A binder for this site on a DUF2384 domain-containing protein from Hyphomicrobiales faces a mixed chemical problem. The surface is mostly helical, with aliphatic and aromatic side chains lying among histidines, acids and bases. Covering nonpolar groups is generally favorable, but a polar group that loses its water needs a new partner in return.

The binder is a nanobody, and each mutant is made from and compared with the template, meaning the best design so far. All structures and effects here come from comparing computed models of the interface, not from measurement.

Target sequence: MKTLLNRLSIATGIGDNAPDEPGARVGYRLARMSKAARQRAEALRRIAIEDLGSSERADRWLSERVPFLGHRRPIDMMHTRKGTAAVEHTLFNMRHGIYS

Starting nanobody: QVQLVETGGGLVQPGGSLRLSCTASGFDSGLGPLTWYRQAPGKQRELVAVIQVTLNITNYTDSVRGRFTISRDNTKNMVYLQMNSLKPEDTAVYYCNVWHSDSWGQGTQVTVSS

Structure prediction before any mutation:
Amino acid sequence: MKTLLNRLSIATGIGDNAPDEPGARVGYRLARMSKAARQRAEALRRIAIEDLGSSERADRWLSERVPFLGHRRPIDMMHTRKGTAAVEHTLFNMRHGIYS
Amino acid sequence: QVQLVETGGGLVQPGGSLRLSCTASGFDSGLGPLTWYRQAPGKQRELVAVIQVTLNITNYTDSVRGRFTISRDNTKNMVYLQMNSLKPEDTAVYYCNVWHSDSWGQGTQVTVSS
Repeated sequence: MKTLLNRLSIATGIGDNAPDEPGARVGYRLARMSKAARQRAEALRRIAIEDLGSSERADRWLSERVPFLGHRRPIDMMHTRKGTAAVEHTLFNMRHGIYS
Repeated sequence: QVQLVETGGGLVQPGGSLRLSCTASGFDSGLGPLTWYRQAPGKQRELVAVIQVTLNITNYTDSVRGRFTISRDNTKNMVYLQMNSLKPEDTAVYYCNVWHSDSWGQGTQVTVSS
């Protein structure tokens, strides 16, 4: 029983308890980042708020699957430097009308 | 405050080359993307080139692709634009910027004429 449950947890990511509601998901992820990653992620969230017009719109975008990020949720990848840079560049491209 | 200083502009004949330099200070180094823009008389400022070193991305507007090369020295907070095969339509004031900075430098004039 334990081995089957462990295999299901590993294979499906069942151990990830991030909330579905965008603001709650963003808060949950930020709270679990290292200090350095959180500082970068919070700075980028402020940029998203400015670009998208509100914290609600920013958190929605950060929590939805984005095609240009391989259908990943931006907030789920912002714990790393490369992930944060990829999200930032996506916002840059959106601002400049670049979709490649 | 972010401060940007562009240098390296000048007068050059068609087909010539120039190398622009940008010193950026007053912000955390290593942030990207970093950009060059240009503004010709009577026109809107336009994106020319962008570099994001962390992602190994460079990109260019179509009119300069293959002629211009953007590069960065992260250890010195320097951004460069190598401009080859210059054309009269490249005549403009060139500006560098750190993305999301509201501050702009004076720019550097590039004039391409015979």

Residues are numbered sequentially along each chain, not by an antibody scheme. At the start, the nanobody's P33, T35, L47, V50 and W99 gather around target F92. In CDR2, T54, L55 and I57 lie along the target helix from K82 to H89. H100 in CDR3 hydrogen-bonds to target E50, D51 and R95, and framework Y37 to target H96.

P33G appears, in the prediction, to impair binding to the target. The CDR1 proline rests against target E88 and F92, whereas with glycine the nanobody cannot be placed reliably. Removing the ring takes away nonpolar surface and loosens the backbone, either of which could explain the loss. The template keeps P33.

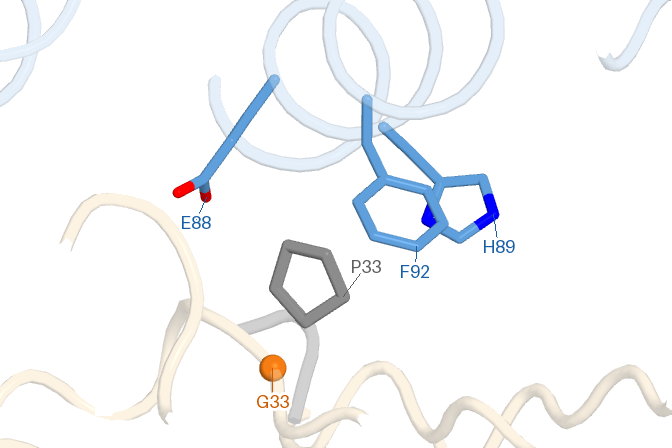
P33G is laid onto the earlier design's pose, with the old side chain in gray, the new residue in orange and target E88, H89 and F92 in blue. These views use one predicted model apiece and draw its polar contacts as dashes; some don't hold up in repeat predictions, and the text doesn't count them.

Our model estimates that P33M boosts binding. Methionine keeps the contacts with target E88 and F92 and also reaches H89. Nearby, the nanobody's L31 settles against target A43, L44 and E88, although some contacts elsewhere disappear, including the bond from Y37 to target H96. A longer, flexible nonpolar side chain probably fills this space better and lets CDR1 sit closer. This mutant becomes the template.

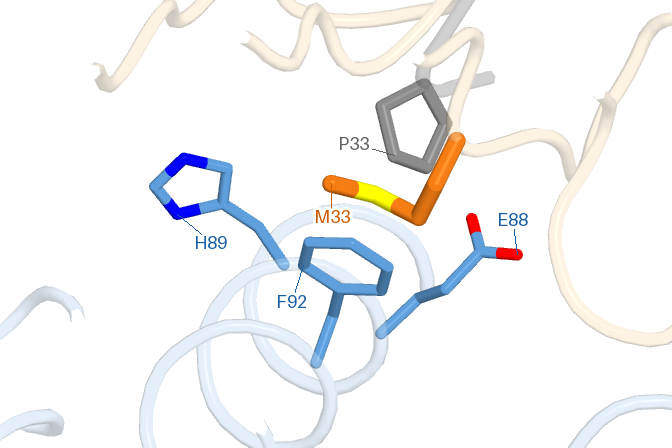
P33M is shown with target E88, H89 and F92.

The predicted outcome of M33P/S101T is a less stable complex. Restoring proline gives up position 33's contact with target H89 and undoes the packing of the nanobody's L31. Position 101 in CDR3 has no lasting contact as either serine or threonine, so the reversion is the likelier cause. M33 and S101 stay.

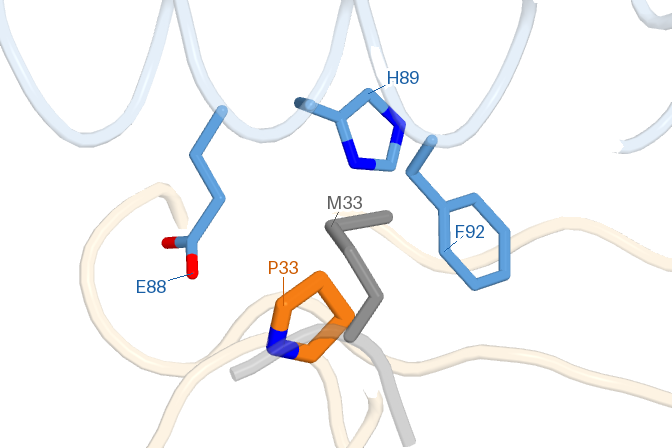
M33P is shown with target E88, H89 and F92.

The G30A mutant is expected to bind about as strongly as the template. In CDR1, glycine only grazes target R40, while the alanine methyl rests against it, and the nanobody's T54 also gains a contact with target K82. Extra contacts need not bring a net benefit, and the mutation is not kept.

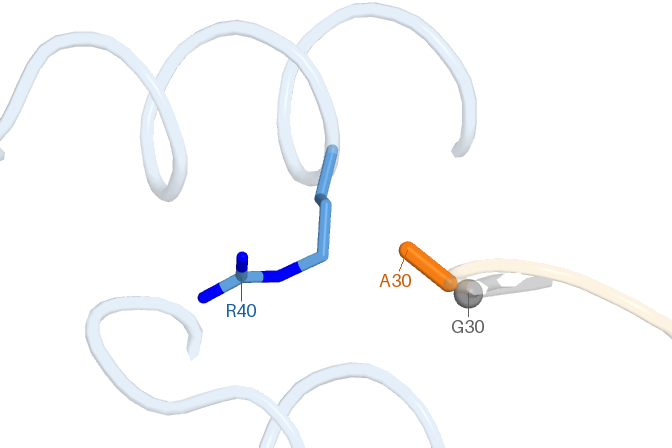
G30A is shown beside target R40.

Relative to the template, G32Y/Q52L makes the nanobody a far poorer predicted binder. Both original residues hydrogen-bond to target E88, G32 through its backbone, and Q52 in CDR2 also lies against target A85 and H89. The mutant has no dependable pose to inspect. Leucine's side chain cannot hydrogen-bond and tyrosine may crowd the loop, but their effects cannot be separated here. Neither is retained.

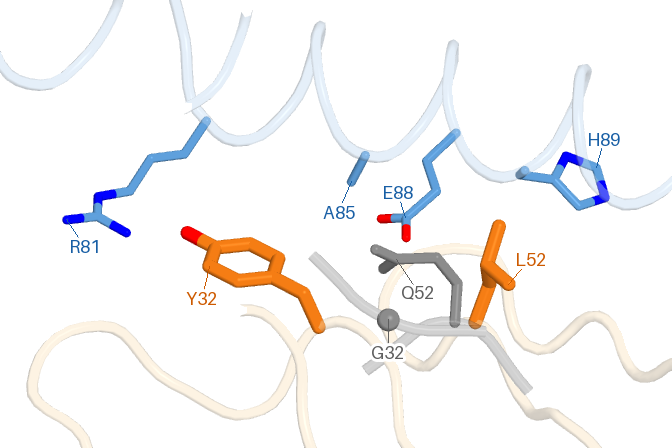
Q52L and G32Y are shown with target R81, A85, E88 and H89.

Here I57D/W99F is examined, and computed binding is diminished by it. Aspartate still touches target H89, but puts a charge where isoleucine offered nonpolar surface. Phenylalanine keeps tryptophan's contacts with target I47, E88, L91 and F92, and trades D51 and H96 for packing and a backbone hydrogen bond with R95. Stripping water from the aspartate may be costly, though either mutation could be responsible. The template is unchanged.

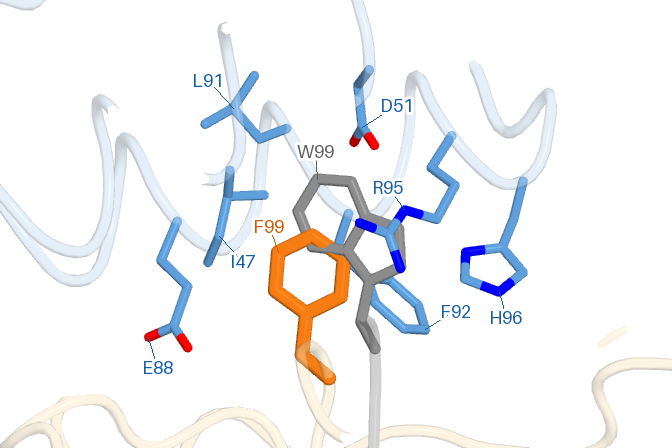
W99F is shown with target I47, D51, E88, L91, F92, R95 and H96.

T35V appears to have no real effect on modelled binding. Threonine and valine have nearly the same branched shape, and both lean on target F92. This CDR1 position seems indifferent to the choice between a hydroxyl and a methyl, and T35 stays.

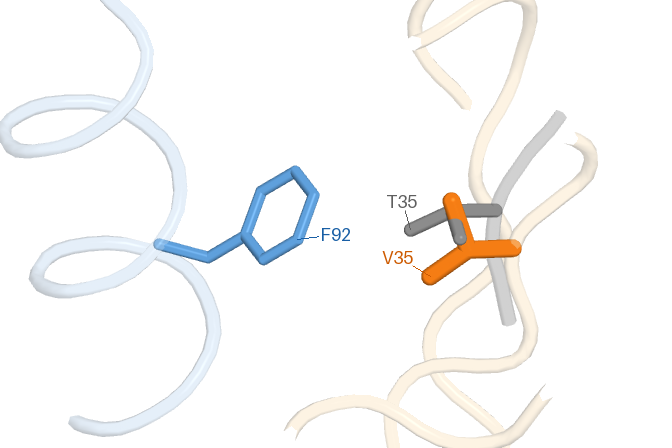
T35V is shown beside target F92.

Our model estimates that G32N diminishes binding. The backbone hydrogen bond to target E88 is lost, and asparagine only brushes that residue. In CDR3, W99 and H100 also lose their packing against target D51. Although an amide can bond to a carboxylate, this one seems to disturb the backbone's approach without supplying a replacement. The template keeps G32.

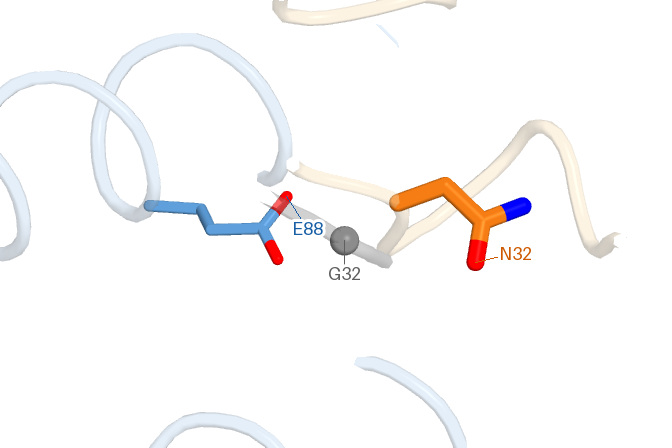
G32N is shown beside target E88.

The computed outcome of L31E/G32R is a destabilized complex. Two salt bridges form, from E31 to target R81 and from R32 to target E88. They replace leucine's packing against target A43, L44 and E88 and glycine's backbone bond. Charge pairs near solvent often return little once the cost of shedding water is paid, which may make this a poor exchange. Both mutations are dropped.

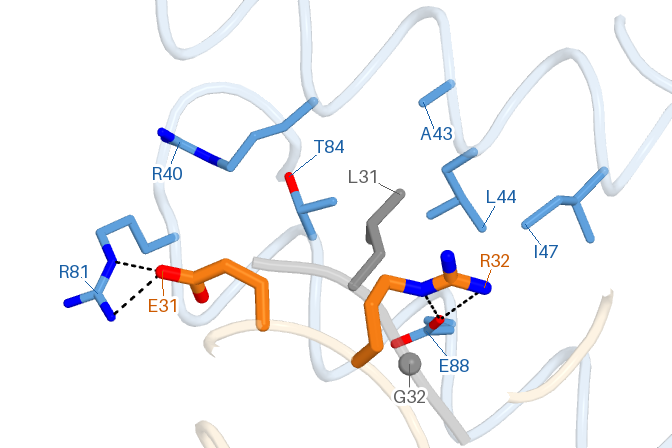
L31E and G32R are shown with target R40, A43, L44, I47, R81, T84 and E88.

The G32Y/T58I mutant is predicted to bind less strongly. Tyrosine preserves the backbone bond to target E88, while position 58 in CDR2 loses a marginal contact with target H89. As with G32N, the nanobody's W99 and H100 stop packing against target D51. Bulk at position 32 may shift the fit, but these contacts do not settle the cause. The template stands.

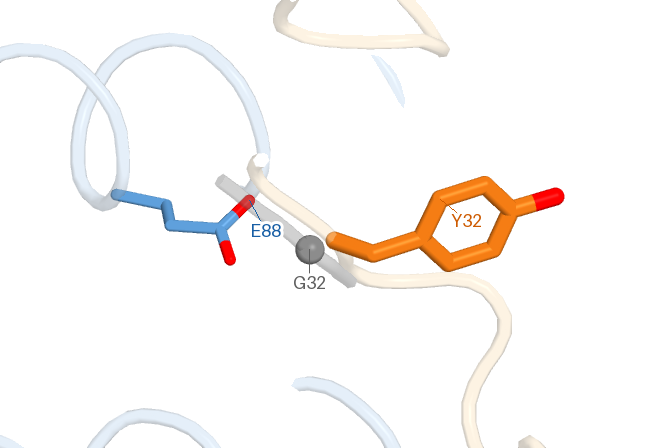
G32Y is shown beside target E88.

Relative to the template, T54V makes the nanobody a better predicted binder. Valine keeps this CDR2 position against target R81 and A85 and adds K82. Arginine and lysine carry their charges on long hydrocarbon stems, which together with alanine plausibly suit a methyl better than a hydroxyl. Elsewhere, H100 gains a hydrogen bond to target D51. The same exchange that is neutral at position 35 helps here, and V54 joins M33 in the template.

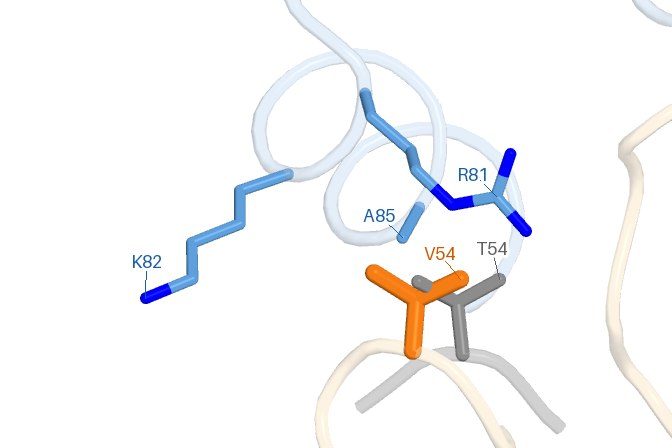
T54V is shown with target R81, K82 and A85.

Here W99F/H100G is examined, and modelled binding is enhanced by it. Phenylalanine covers target I47, E88, L91, F92 and R95, giving up only H96, which regains its hydrogen bond with the nanobody's Y37. Glycine surrenders histidine's bonds to target E50 and D51. Meanwhile, L31 reaches target R40, and D102 comes close to target E50.

A slimmer CDR3 may seat more easily, with the lost bonds worth little in competition with water. W99F has now been part of both a loss and a gain, never alone, so the credit belongs to the pair. Both mutations enter the template.

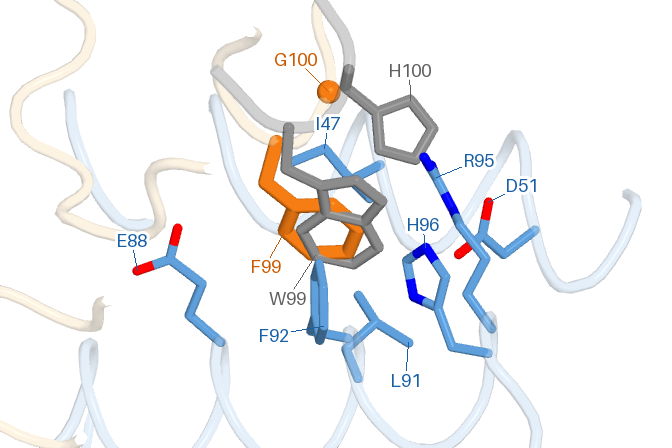
W99F and H100G are shown with target I47, D51, E88, L91, F92, R95 and H96.

G30F/L55F appears to impair predicted binding severely. F30 finds no stable partner, while F55 spreads from target A85 onto K82 and A86. Their neighbors lose ground: L31 leaves target A43, Q52 leaves target A85, and V54 leaves target R81. One or both rings probably displace residues that already fit, and neither is kept.

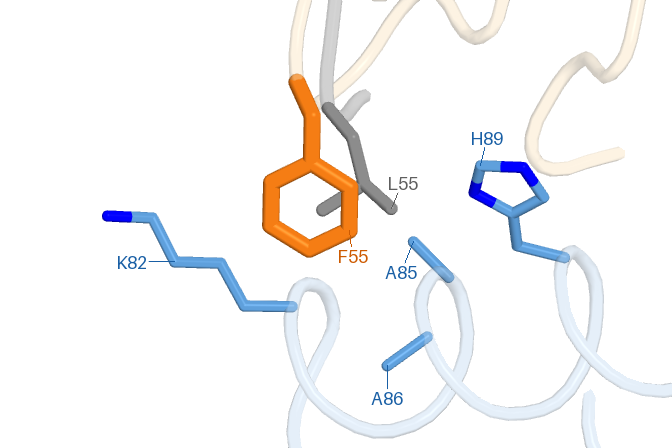
L55F is shown with target K82, A85, A86 and H89.

Our model estimates that G30A, made on the present template, diminishes binding. Alanine again rests against target R40, but now the nanobody's L31 loses its own contact with that arginine, which it did not have in the earlier test. Competition between the neighbors could explain why a once neutral mutation now carries a cost. G30 stays.

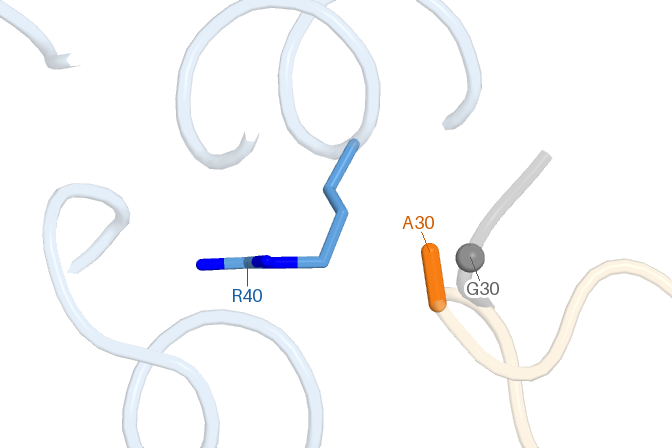
G30A is shown beside target R40.

The predicted outcome of D102S is a complex of about the same stability. The CDR3 aspartate lies near target E50, another negative charge, and serine removes that pairing without making a steady contact of its own. Water may already screen the repulsion, leaving little to recover. The template keeps D102.

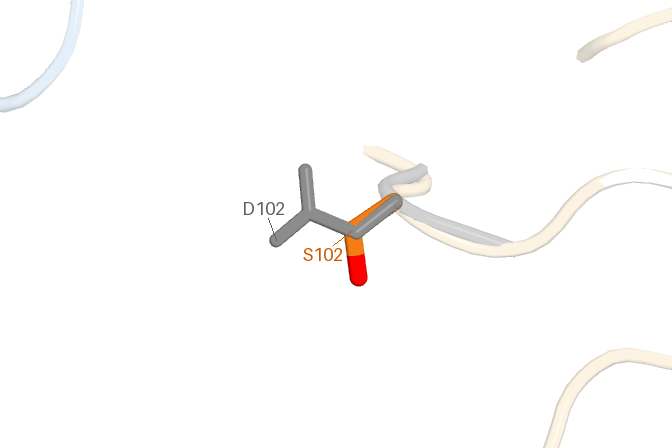
D102S is shown with the old binder laid onto the new pose and no target residue near enough to draw.

The L55N mutant is expected to bind less strongly. Leucine lies against target A85, whereas asparagine, similar in size but polar, makes no lasting contact. Its neighbor V54 also loses target K82, and a new bond from Q52 to the backbone of target A85 does not compensate. This patch seems to prefer an aliphatic partner, and L55 stays.

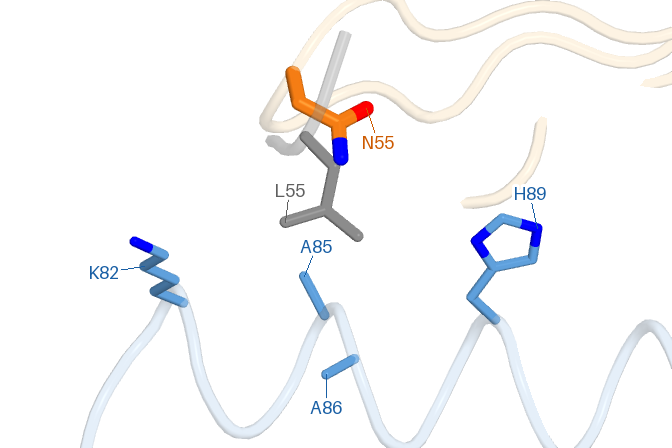
L55N is shown with target K82, A85, A86 and H89.

Relative to the template, G32S/Q52N makes the nanobody a better binder in the model. Serine keeps the backbone bond to target E88 and adds one through its hydroxyl. Asparagine gives up glutamine's bond to target E88 and instead bonds to target H89 and the backbone of A85. The nanobody's L55 regains target A86, while L31 lets go of target R40 and L44. The mutations may be complementary, with serine satisfying the carboxylate as the shorter amide takes other partners, but neither is tested alone. Both are kept.

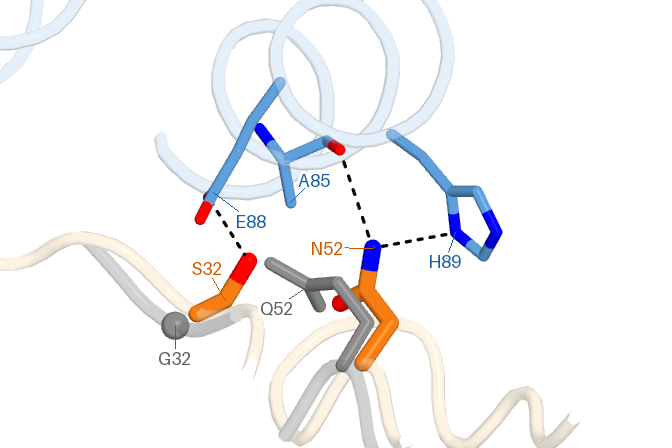
Q52N and G32S are shown with target A85, E88 and H89.

The best design overall is therefore G32S/P33M/Q52N/T54V/W99F/H100G. It is predicted to bind far better than the starting nanobody, and its interface is modelled with confidence.

Final nanobody: QVQLVETGGGLVQPGGSLRLSCTASGFDSGLSMLTWYRQAPGKQRELVAVINVVLNITNYTDSVRGRFTISRDNTKNMVYLQMNSLKPEDTAVYYCNVFGSDSWGQGTQVTVSS

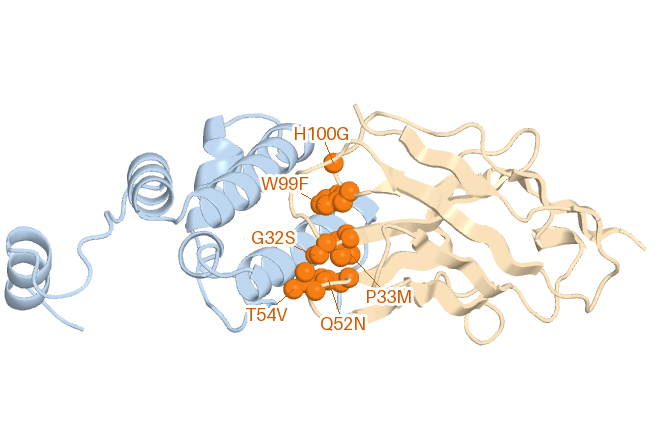
The whole final complex is shown with the target in pale blue, the nanobody in pale orange and the side chains that differ from the start as orange spheres.

For this target, the predictions favor a nonpolar core around target F92: methionine at nanobody position 33, threonine or valine at 35, and support from L47 and V50. An aromatic ring at 99 extends that core to target I47 and L91, and the preferred pairing is F99 with G100. Aliphatic side chains suit the flanks, with V54 and L55 against the target helix from R81 to A86, and L31 against target A43.

The favored polar contacts come from short side chains, with S32 bonding to target E88 and N52 to target A85 and H89, best adopted together. The predictions argue against glycine at 33, asparagine at 55 and, once CDR3 is slimmed, even alanine at 30. Every mutant with a residue larger than serine at 32 fares worse. Charges at 31 or 57, leucine at 52 and phenylalanine at 30 or 55 also look best avoided, although that evidence comes only from paired mutations.